# Mutating a minibinder against single-stranded DNA-binding protein

The target is bacterial single-stranded DNA-binding protein.

Target sequence: MASINKVILIGNLGRDPETRYTADGSTAICNILMATSRRYKDSQGQVQEETEWHRVVFFGRQAEVAQTYLRKGNPVYIEGRLRTRRYTDKEGVERYYTEIICETMQLLGSRNSSSAPVHQSDEAFESPRRAAPAARPASQPAQPAQPAVAADSFSDDDIPF

Starting binder sequence: SHSEAEFEAMADLFEKMMKLVEKRMEGMSDREFRREMLRALREFYRRAGASRRNLREMYRMLRQLMGEEEAREIMREFMRWLRRQ

Folding the sequences together gives this model.
């Protein structure tokens, strides 16, 4: 049986990453908070902005890369999967929350990636592979927000109180 | 669009909410969790105000981190406090 659990995000960090290690010290775990936004027109024709916040978790090598290269405000591309954690609190009530487990990350730009001089390009003997600390924007991300189809099926758009 | 100050207040709020969820996972009581969550919402209000957009985004954060039933309970209590201001 085929199934898909995929989340794709482009957005900006709201805080510097926070990294910890498993109890035995062997595996890095990094958390980021990132924001995504979309603009749409409401039923009165006014432009509204919807911002959504996400907790994204990185493990191992990716955690180390995120800790090293991402800072508050930086853009990032994330592919991941949803994971819902369920736990029983001290009063015996079952609680849950959902997080995103990163599977693929692309660094989309950095104020640190700047001044590598490109004095020459010699393909014959050059390995252009550079593990530069700065991410390369893979491709332009700033697609102008197309007028989002007003997905007016959002049933909980207003505050119920 | 958000001002930079509103964006910062929202990031702070989400971070505080996440850490409170973690503390409840680690043993914080529901009574203390609710008290601290409401304190975080009131602090956000003092920094960024209670525009319709801000209230909607606050509610979405709560739903994401604890689900709709609990989010509605907390939001309802916050709105009662807000109306007395």
């Amino acid at each position: 049986m085929a199934s898909i659990n995929k989340v794709i995000l482009i957005g900006n960090l709201g805080r510097d990453p926070e990294t910890r290690y498993t109890a035995d010290g062997s595996t890095a775990i990094c958390n980021i908070l990132m924001a995504t936004s979309r603009r749409y027109k409401d039923s009165q024709g006014q432009v509204q902005e919807e911002t959504e916040w996400h907790r994204v978790v990185f493990f191992g090598r990716q955690a180390e890369v995120a800790q090293t290269y991402l800072r508050k405000g930086n853009p990032v591309y994330i592919e991941g999967r949803l994971r819902t954690r369920r736990y029983t609190d001290k009063e015996g009530v079952e609680r849950y929350y959902t997080e995103i487990i990163c599977e693929t990350m692309q660094l989309l730009g950095s104020r640190n990636s700047s001044s590598a001089p490109v004095h020459q390009s010699d393909e014959a003997f050059e390995s252009p592979r550079r593990a530069a600390p700065a991410a390369r924007p893979a491709s332009q991300p700033a697609q102008p927000a197309q007028p989002a189809v007003a997905a007016d099926s959002f049933s909980d758009d207003d505050i119920p109180f | 669009s958000h001002s930079e100050a509103e964006f910062e207040a929202m990031a702070d709020l989400f971070e505080k909410m996440m850490k409170l969820v973690e503390k409840r996972m680690e043993g914080m009581s529901d009574r203390e969790f609710r008290r601290e969550m409401l304190r975080a919402l009131r602090e956000f209000y003092r920094r960024a105000g209670a525009s319709r957009r801000n209230l909607r985004e606050m509610y979405r954060m709560l739903r994401q981190l604890m689900g709709e039933e609990e989010a509605r309970e907390i939001m309802r209590e916050f709105m009662r406090w807000l109306r007395r201001q």

All structures and outcomes here are computed predictions, untested by experiment.

## 1. What does glutamate in place of the binder's Ala11 do?

This variant is predicted to bind far worse than the template, meaning the best design so far, here the starting binder. Ala11, in helix 1, rests against the target's Gly14 and Trp53. With glutamate the binder cannot be placed reliably, suggesting that this spot has little room for a larger side chain.

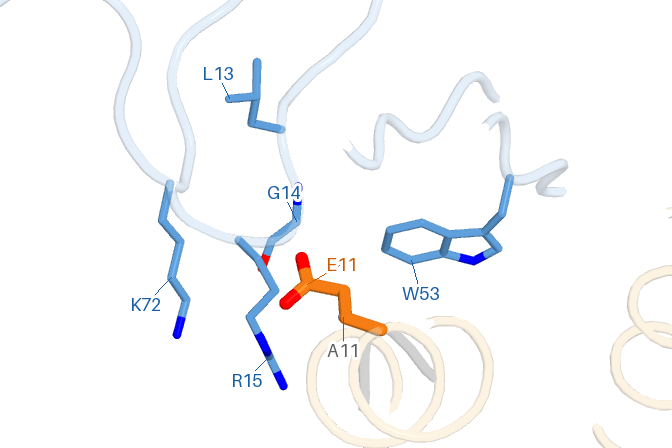
Glutamate (orange) in place of Ala11 (gray), overlaid on the template's pose, with target residues including Gly14, Arg15 and Trp53 in blue. Dashes in these pictures mark polar contacts in a single prediction; the discussion ignores those that don't recur across predictions.

## 2. How does threonine in place of Lys19 fare?

It scores far below the template. Lys19, in helix 1, forms a salt bridge with the target's Glu18, whereas the short, neutral threonine finds no lasting partner. Binder contacts with the target's Leu33, Thr51 and His54 also disappear, so the charge pair may help seat the whole helix.

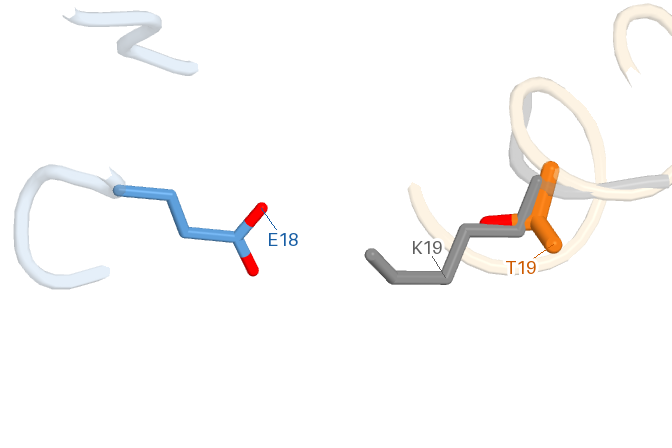
Threonine in place of Lys19, with the target's Glu18.

## 3. What comes of tryptophan in place of Gln64?

Predicted binding is about the same, and the template stands. Gln64, in helix 3, hydrogen-bonds to the backbone of the target's Trp53; tryptophan instead lies against the target's Leu82, Thr98 and Ile100. Trading a polar bond for nonpolar contact appears to be an even exchange.

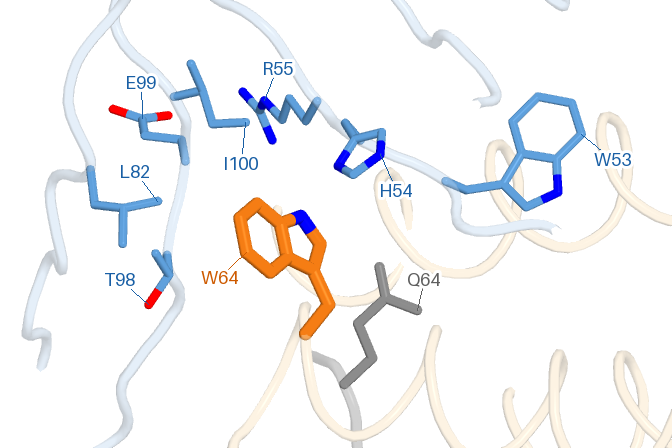
Tryptophan in place of Gln64, with the target's Trp53, Leu82, Thr98 and Ile100.

## 4. What about valine in place of Arg72?

The variant scores level with the template and is not kept. Arg72, in helix 4, leans on Pro160 in the target's tail. Valine gives up that contact and the binder shifts, which suggests the contact is worth little.

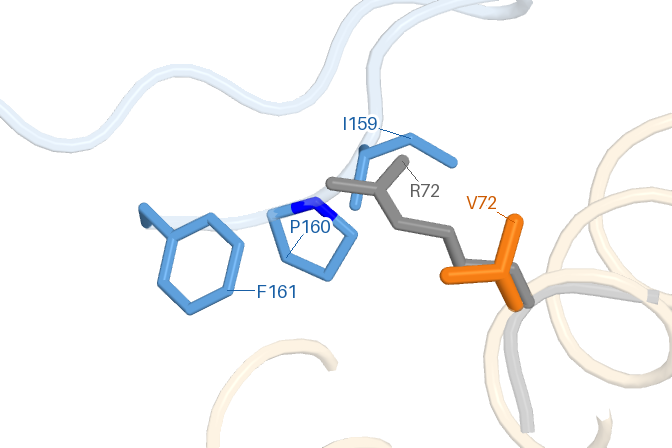
Valine in place of Arg72, with the target's Ile159, Pro160 and Phe161.

## 5. What happens with phenylalanine in place of Leu65, asparagine in place of Glu68 and methionine in place of Glu70?

Together they are predicted to destabilize the complex severely. In the template, Leu65 of helix 3 grazes the target's Tyr96 and Tyr97; in helix 4, Glu68 has no regular partner and Glu70 pairs with the target's Arg95. The variant has no dependable placement. Removing the salt bridge could contribute, but no single mutation can be blamed.

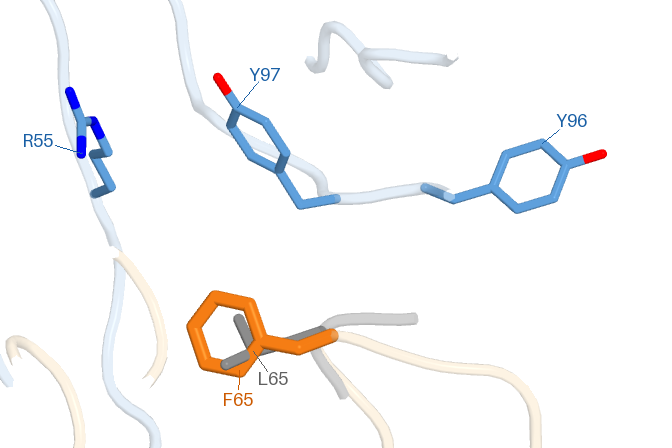
Phenylalanine in place of Leu65, with the target's Arg55, Tyr96 and Tyr97.

## 6. What does threonine in place of Met18 bring?

The modelled interface improves, and this variant becomes the template. Met18, in helix 1, presses against the target's Leu33 and Arg55, which the smaller threonine only brushes. The binder shifts, and its Leu55 and Met79 meet the target's Phe154. A shorter side chain may let the binder settle more favorably, though the local contacts alone do not explain the gain.

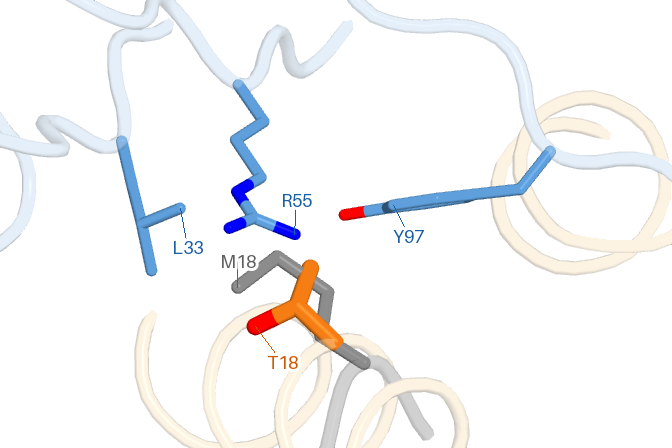
Threonine in place of Met18, with the target's Leu33, Arg55 and Tyr97.

## 7. How do glutamate in place of Met28, leucine in place of Met61 and leucine in place of Arg72 fare?

The combination is expected to reduce affinity. Loop position 28 still skims the target's Lys90, and position 61 in helix 3 still meets the target's Trp53. Position 72 swaps the target's Pro160 for a glancing contact with Ile159. The binder moves, and its Glu57 loses a hydrogen bond to the backbone of the target's Thr51, a possible cost that cannot be traced to one mutation.

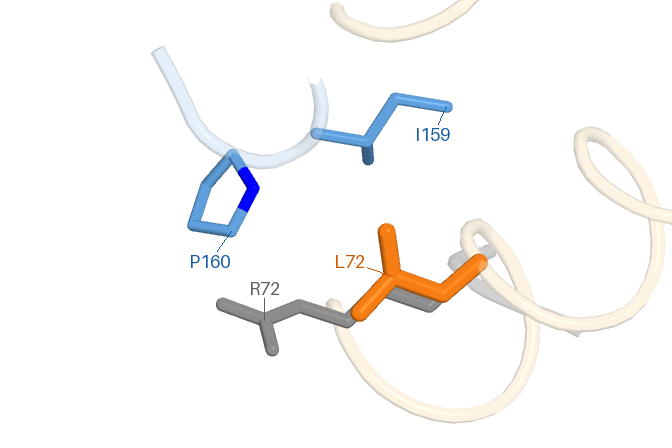
Leucine in place of Arg72, with the target's Ile159 and Pro160.

## 8. What follows from glutamine in place of Met10?

Expected affinity hardly changes, so methionine stays. In helix 1, both side chains lie against the target's Trp53, and glutamine's amide adds a hydrogen bond to it. The binder's His2 meanwhile loses its bond to the target's Thr51, perhaps cancelling the benefit.

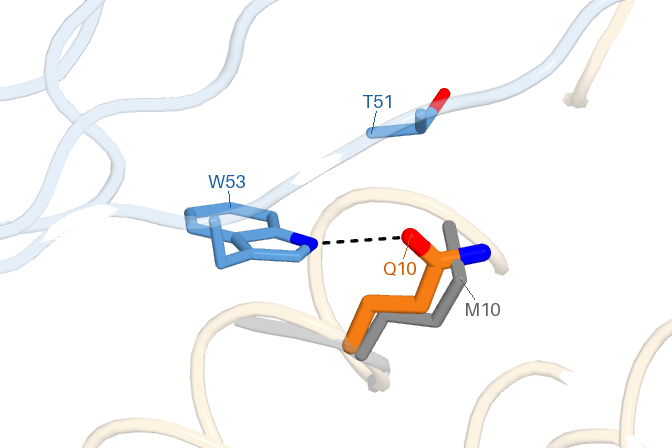
Glutamine in place of Met10, with the template overlaid on the new pose and the target's Thr51 and Trp53 shown.

## 9. What about isoleucine in place of Gly49, tyrosine in place of Arg56 and phenylalanine in place of Leu65?

This variant scores on a par with the template and is set aside. Loop position 49 has no lasting target contact either way. In helix 3, tyrosine forfeits Arg56's salt bridge with the target's Asp158, while Phe65 makes fuller contact with the target's Tyr97. These effects may balance, and phenylalanine at 65, also present in variant 5, is tolerated at least in this setting.

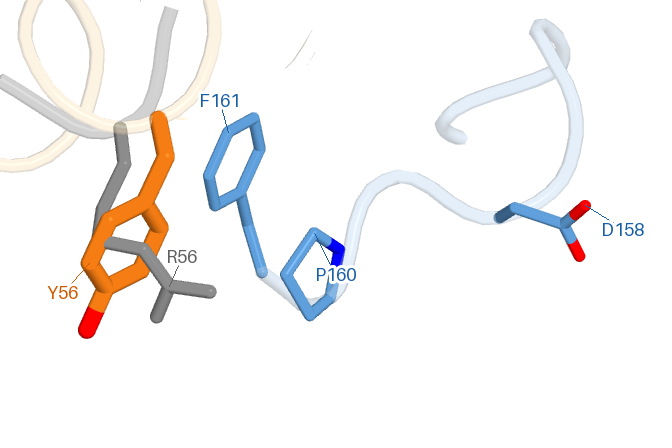
Tyrosine in place of Arg56, with the target's Asp158, Pro160 and Phe161.

## 10. What does glycine in place of Ser1 do?

The modelled interface is essentially unchanged, and serine remains. The binder's first residue hydrogen-bonds to the target's Glu49 through its backbone, which glycine can do without a side chain.

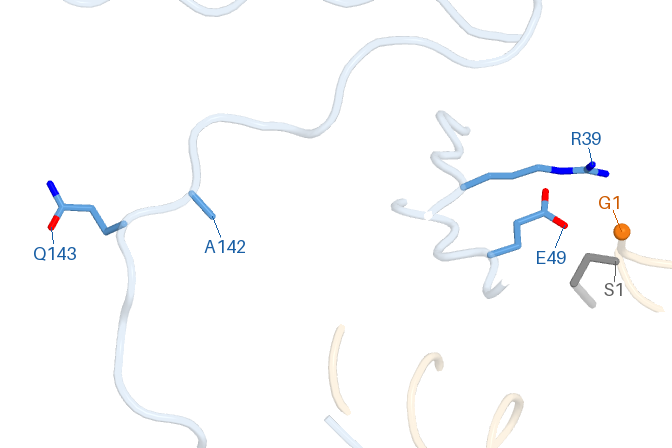
Glycine in place of Ser1, with the target's Arg39 and Glu49.

## 11. How does valine in place of Arg24 compare?

The variant is predicted to bind worse. Arg24, late in helix 1, hydrogen-bonds to the target's Tyr87 and lies along its Asp89 and Arg95, despite sharing the latter's charge. Valine touches Tyr87 and Asp89 but loses the hydrogen bond and the Arg95 contact. Arginine's reach and polar tip seem to count for more than the contacts gained elsewhere.

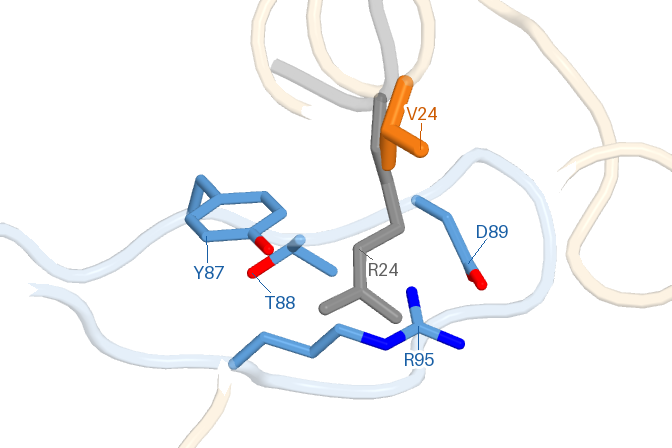
Valine in place of Arg24, with the target's Tyr87, Asp89 and Arg95.

## 12. What comes of tyrosine in place of Phe14, glutamine in place of Glu57 and phenylalanine in place of Tyr59?

The set is predicted to stabilize the complex, and all three enter the template. In helix 1, Tyr14 keeps the ring contacts with the target's Leu33, Trp53 and His54 and adds hydrogen bonds to the target backbone at Trp53 and Arg55. In helix 3, Gln57 retains the bond to the target's Thr51 backbone, while Phe59 holds the target's Pro160 but loses Phe161.

The binder also shifts, and its Arg60 gains a salt bridge with the target's Glu52. Tyr14's hydroxyl is a plausible source of the gain, but no variant tests it alone.

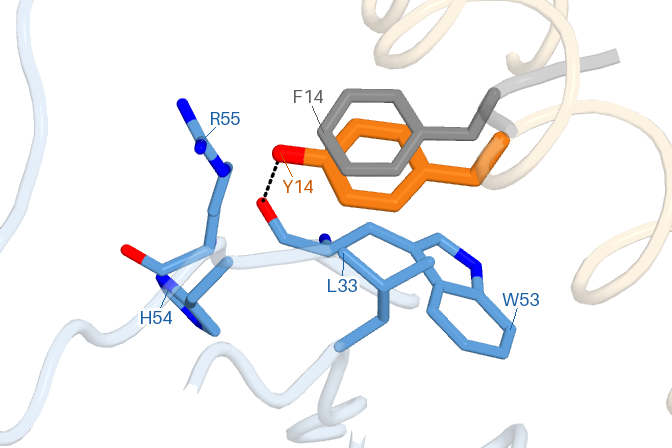
Tyrosine in place of Phe14, with the target's Leu33, Trp53, His54 and Arg55.

## 13. What happens with histidine in place of Arg24?

The modelled interface deteriorates sharply. Histidine preserves the hydrogen bond to the target's Tyr87 and the contacts with its Asp89 and Arg95, so these do not explain the drop. The binder moves, however, parting Thr18 from the target's Arg55 and breaking Asp30's backbone bond to the target's Glu91. As valine also does poorly, this position may need arginine's length or charge.

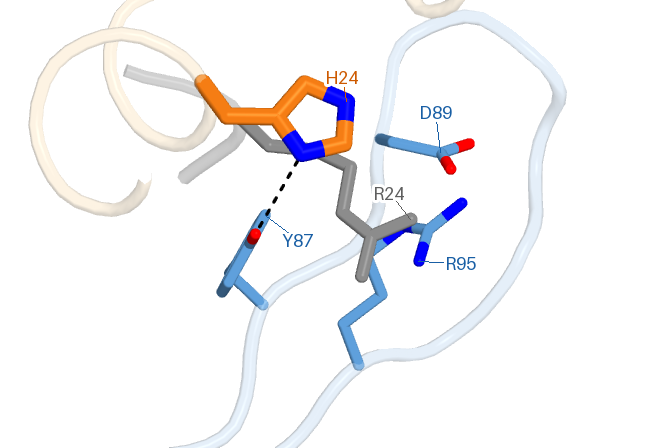
Histidine in place of Arg24, with the target's Tyr87, Asp89 and Arg95.

## 14. What does aspartate in place of Glu8 bring?

Predicted affinity holds steady, and the mutation is not adopted. Glu8, in helix 1, forms salt bridges with the target's Arg15 and Lys72. The shorter aspartate keeps the Lys72 pairing and meets Arg15 through a backbone hydrogen bond, so either acid seems to serve.

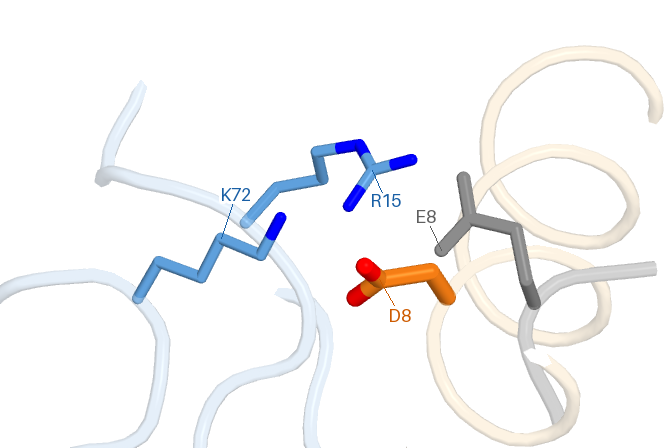
Aspartate in place of Glu8, with the target's Arg15 and Lys72.

## 15. How does aspartate in place of Glu22 fare?

It is expected to enhance affinity and is carried into the template. Both acids form a salt bridge from helix 1 to the target's Arg55, but aspartate is one methylene shorter and the binder repositions. With the partner unchanged, better geometry or a less flexible side chain is only a possible explanation.

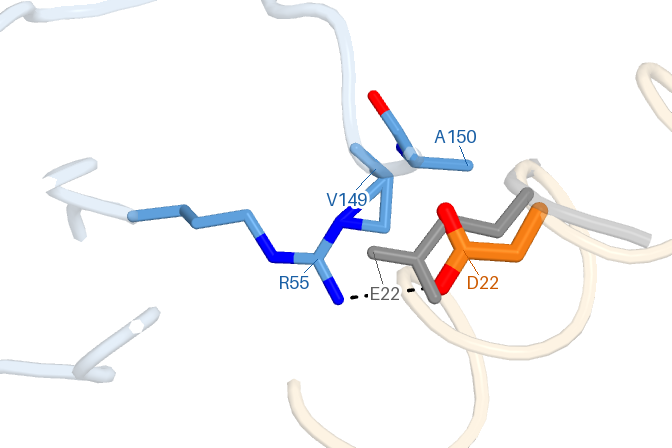
Aspartate in place of Glu22, with the target's Arg55, Val149 and Ala150.

## 16. What follows from methionine in place of Ala11?

This variant scores far below the template. Methionine touches the target's Gly14 and Trp53 as alanine does, but the binder is displaced, and its Ser1, His2 and Gln57 lose hydrogen bonds to the target strand bearing Glu49 and Thr51. Since charged glutamate and nonpolar methionine both fare badly, bulk is the likely problem.

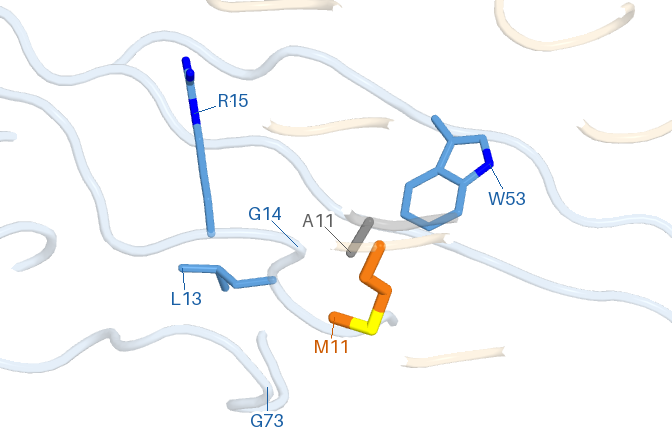
Methionine in place of Ala11, with the target's Gly14, Arg15 and Trp53.

## 17. What about aspartate in place of Thr18, methionine in place of Leu38 and histidine in place of Asn54?

The variant is predicted to bind much worse. Where Thr18 simply rests on the target's Arg55, aspartate adds a salt bridge to it and touches the target's Leu33. Positions 38 and 54, in helices 2 and 3, have no lasting target contact before or after. Yet the binder shifts, losing hydrogen bonds from its Ser1, His2 and Tyr14 to the target's Glu49, Thr51 and Trp53 backbone, respectively. Those losses may outweigh the new charge pair, though which mutation causes them is unresolved.

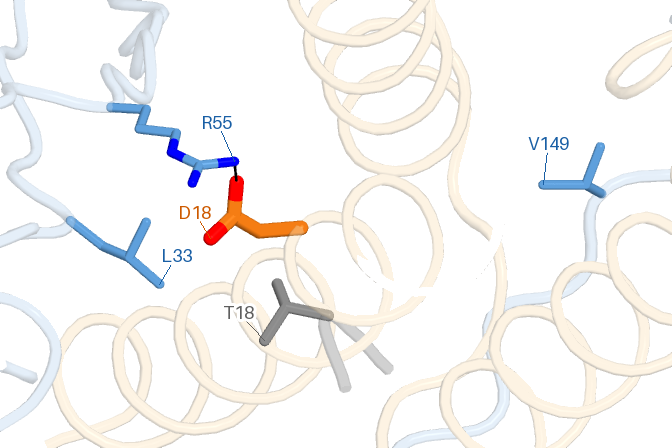
Aspartate in place of Thr18, with the target's Leu33, Arg55 and Val149.

## Which design comes out best, and what does this target want?

Variant 15 is the best overall and is predicted to bind far better than the starting design. It carries Tyr14, Thr18, Asp22, Gln57 and Phe59.

Final binder sequence: SHSEAEFEAMADLYEKMTKLVDKRMEGMSDREFRREMLRALREFYRRAGASRRNLRQMFRMLRQLMGEEEAREIMREFMRWLRRQ

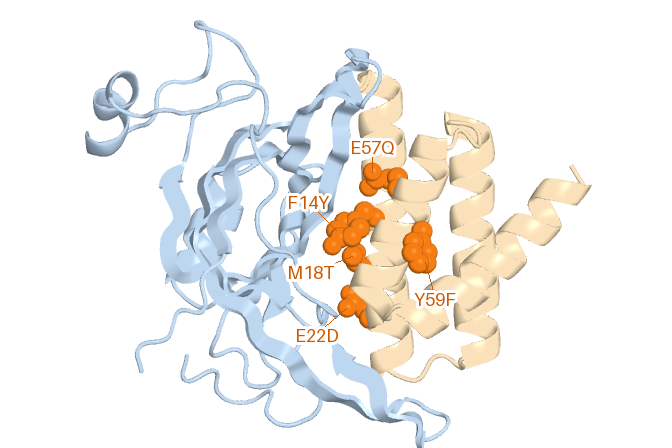
The final complex, with the target pale blue, the binder pale orange and side chains that differ from the start as orange spheres.

The predictions favor an interface built on helix 1, with the binder's Phe7, Met10, Ala11 and Tyr14, joined by Met61 of helix 3, gathered around the target's Trp53. They favor a very small side chain at 11, compact threonine over methionine at 18, and possibly a ring with a hydrogen-bonding hydroxyl at 14. Around this core they favor complementary charges: either acid at 8 for the target's Lys72, lysine at 19 for its Glu18, aspartate at 22 for its Arg55, and a long arginine at 24 beside its Asp89.

The changes to avoid, by these predictions, are enlarging Ala11, removing the charge of Lys19 and shortening Arg24. The contact between binder position 72 and the target's tail appears dispensable, and an added contact is not expected to help if it comes at the cost of the hydrogen bonds along the target's strand from Glu49 to Trp53.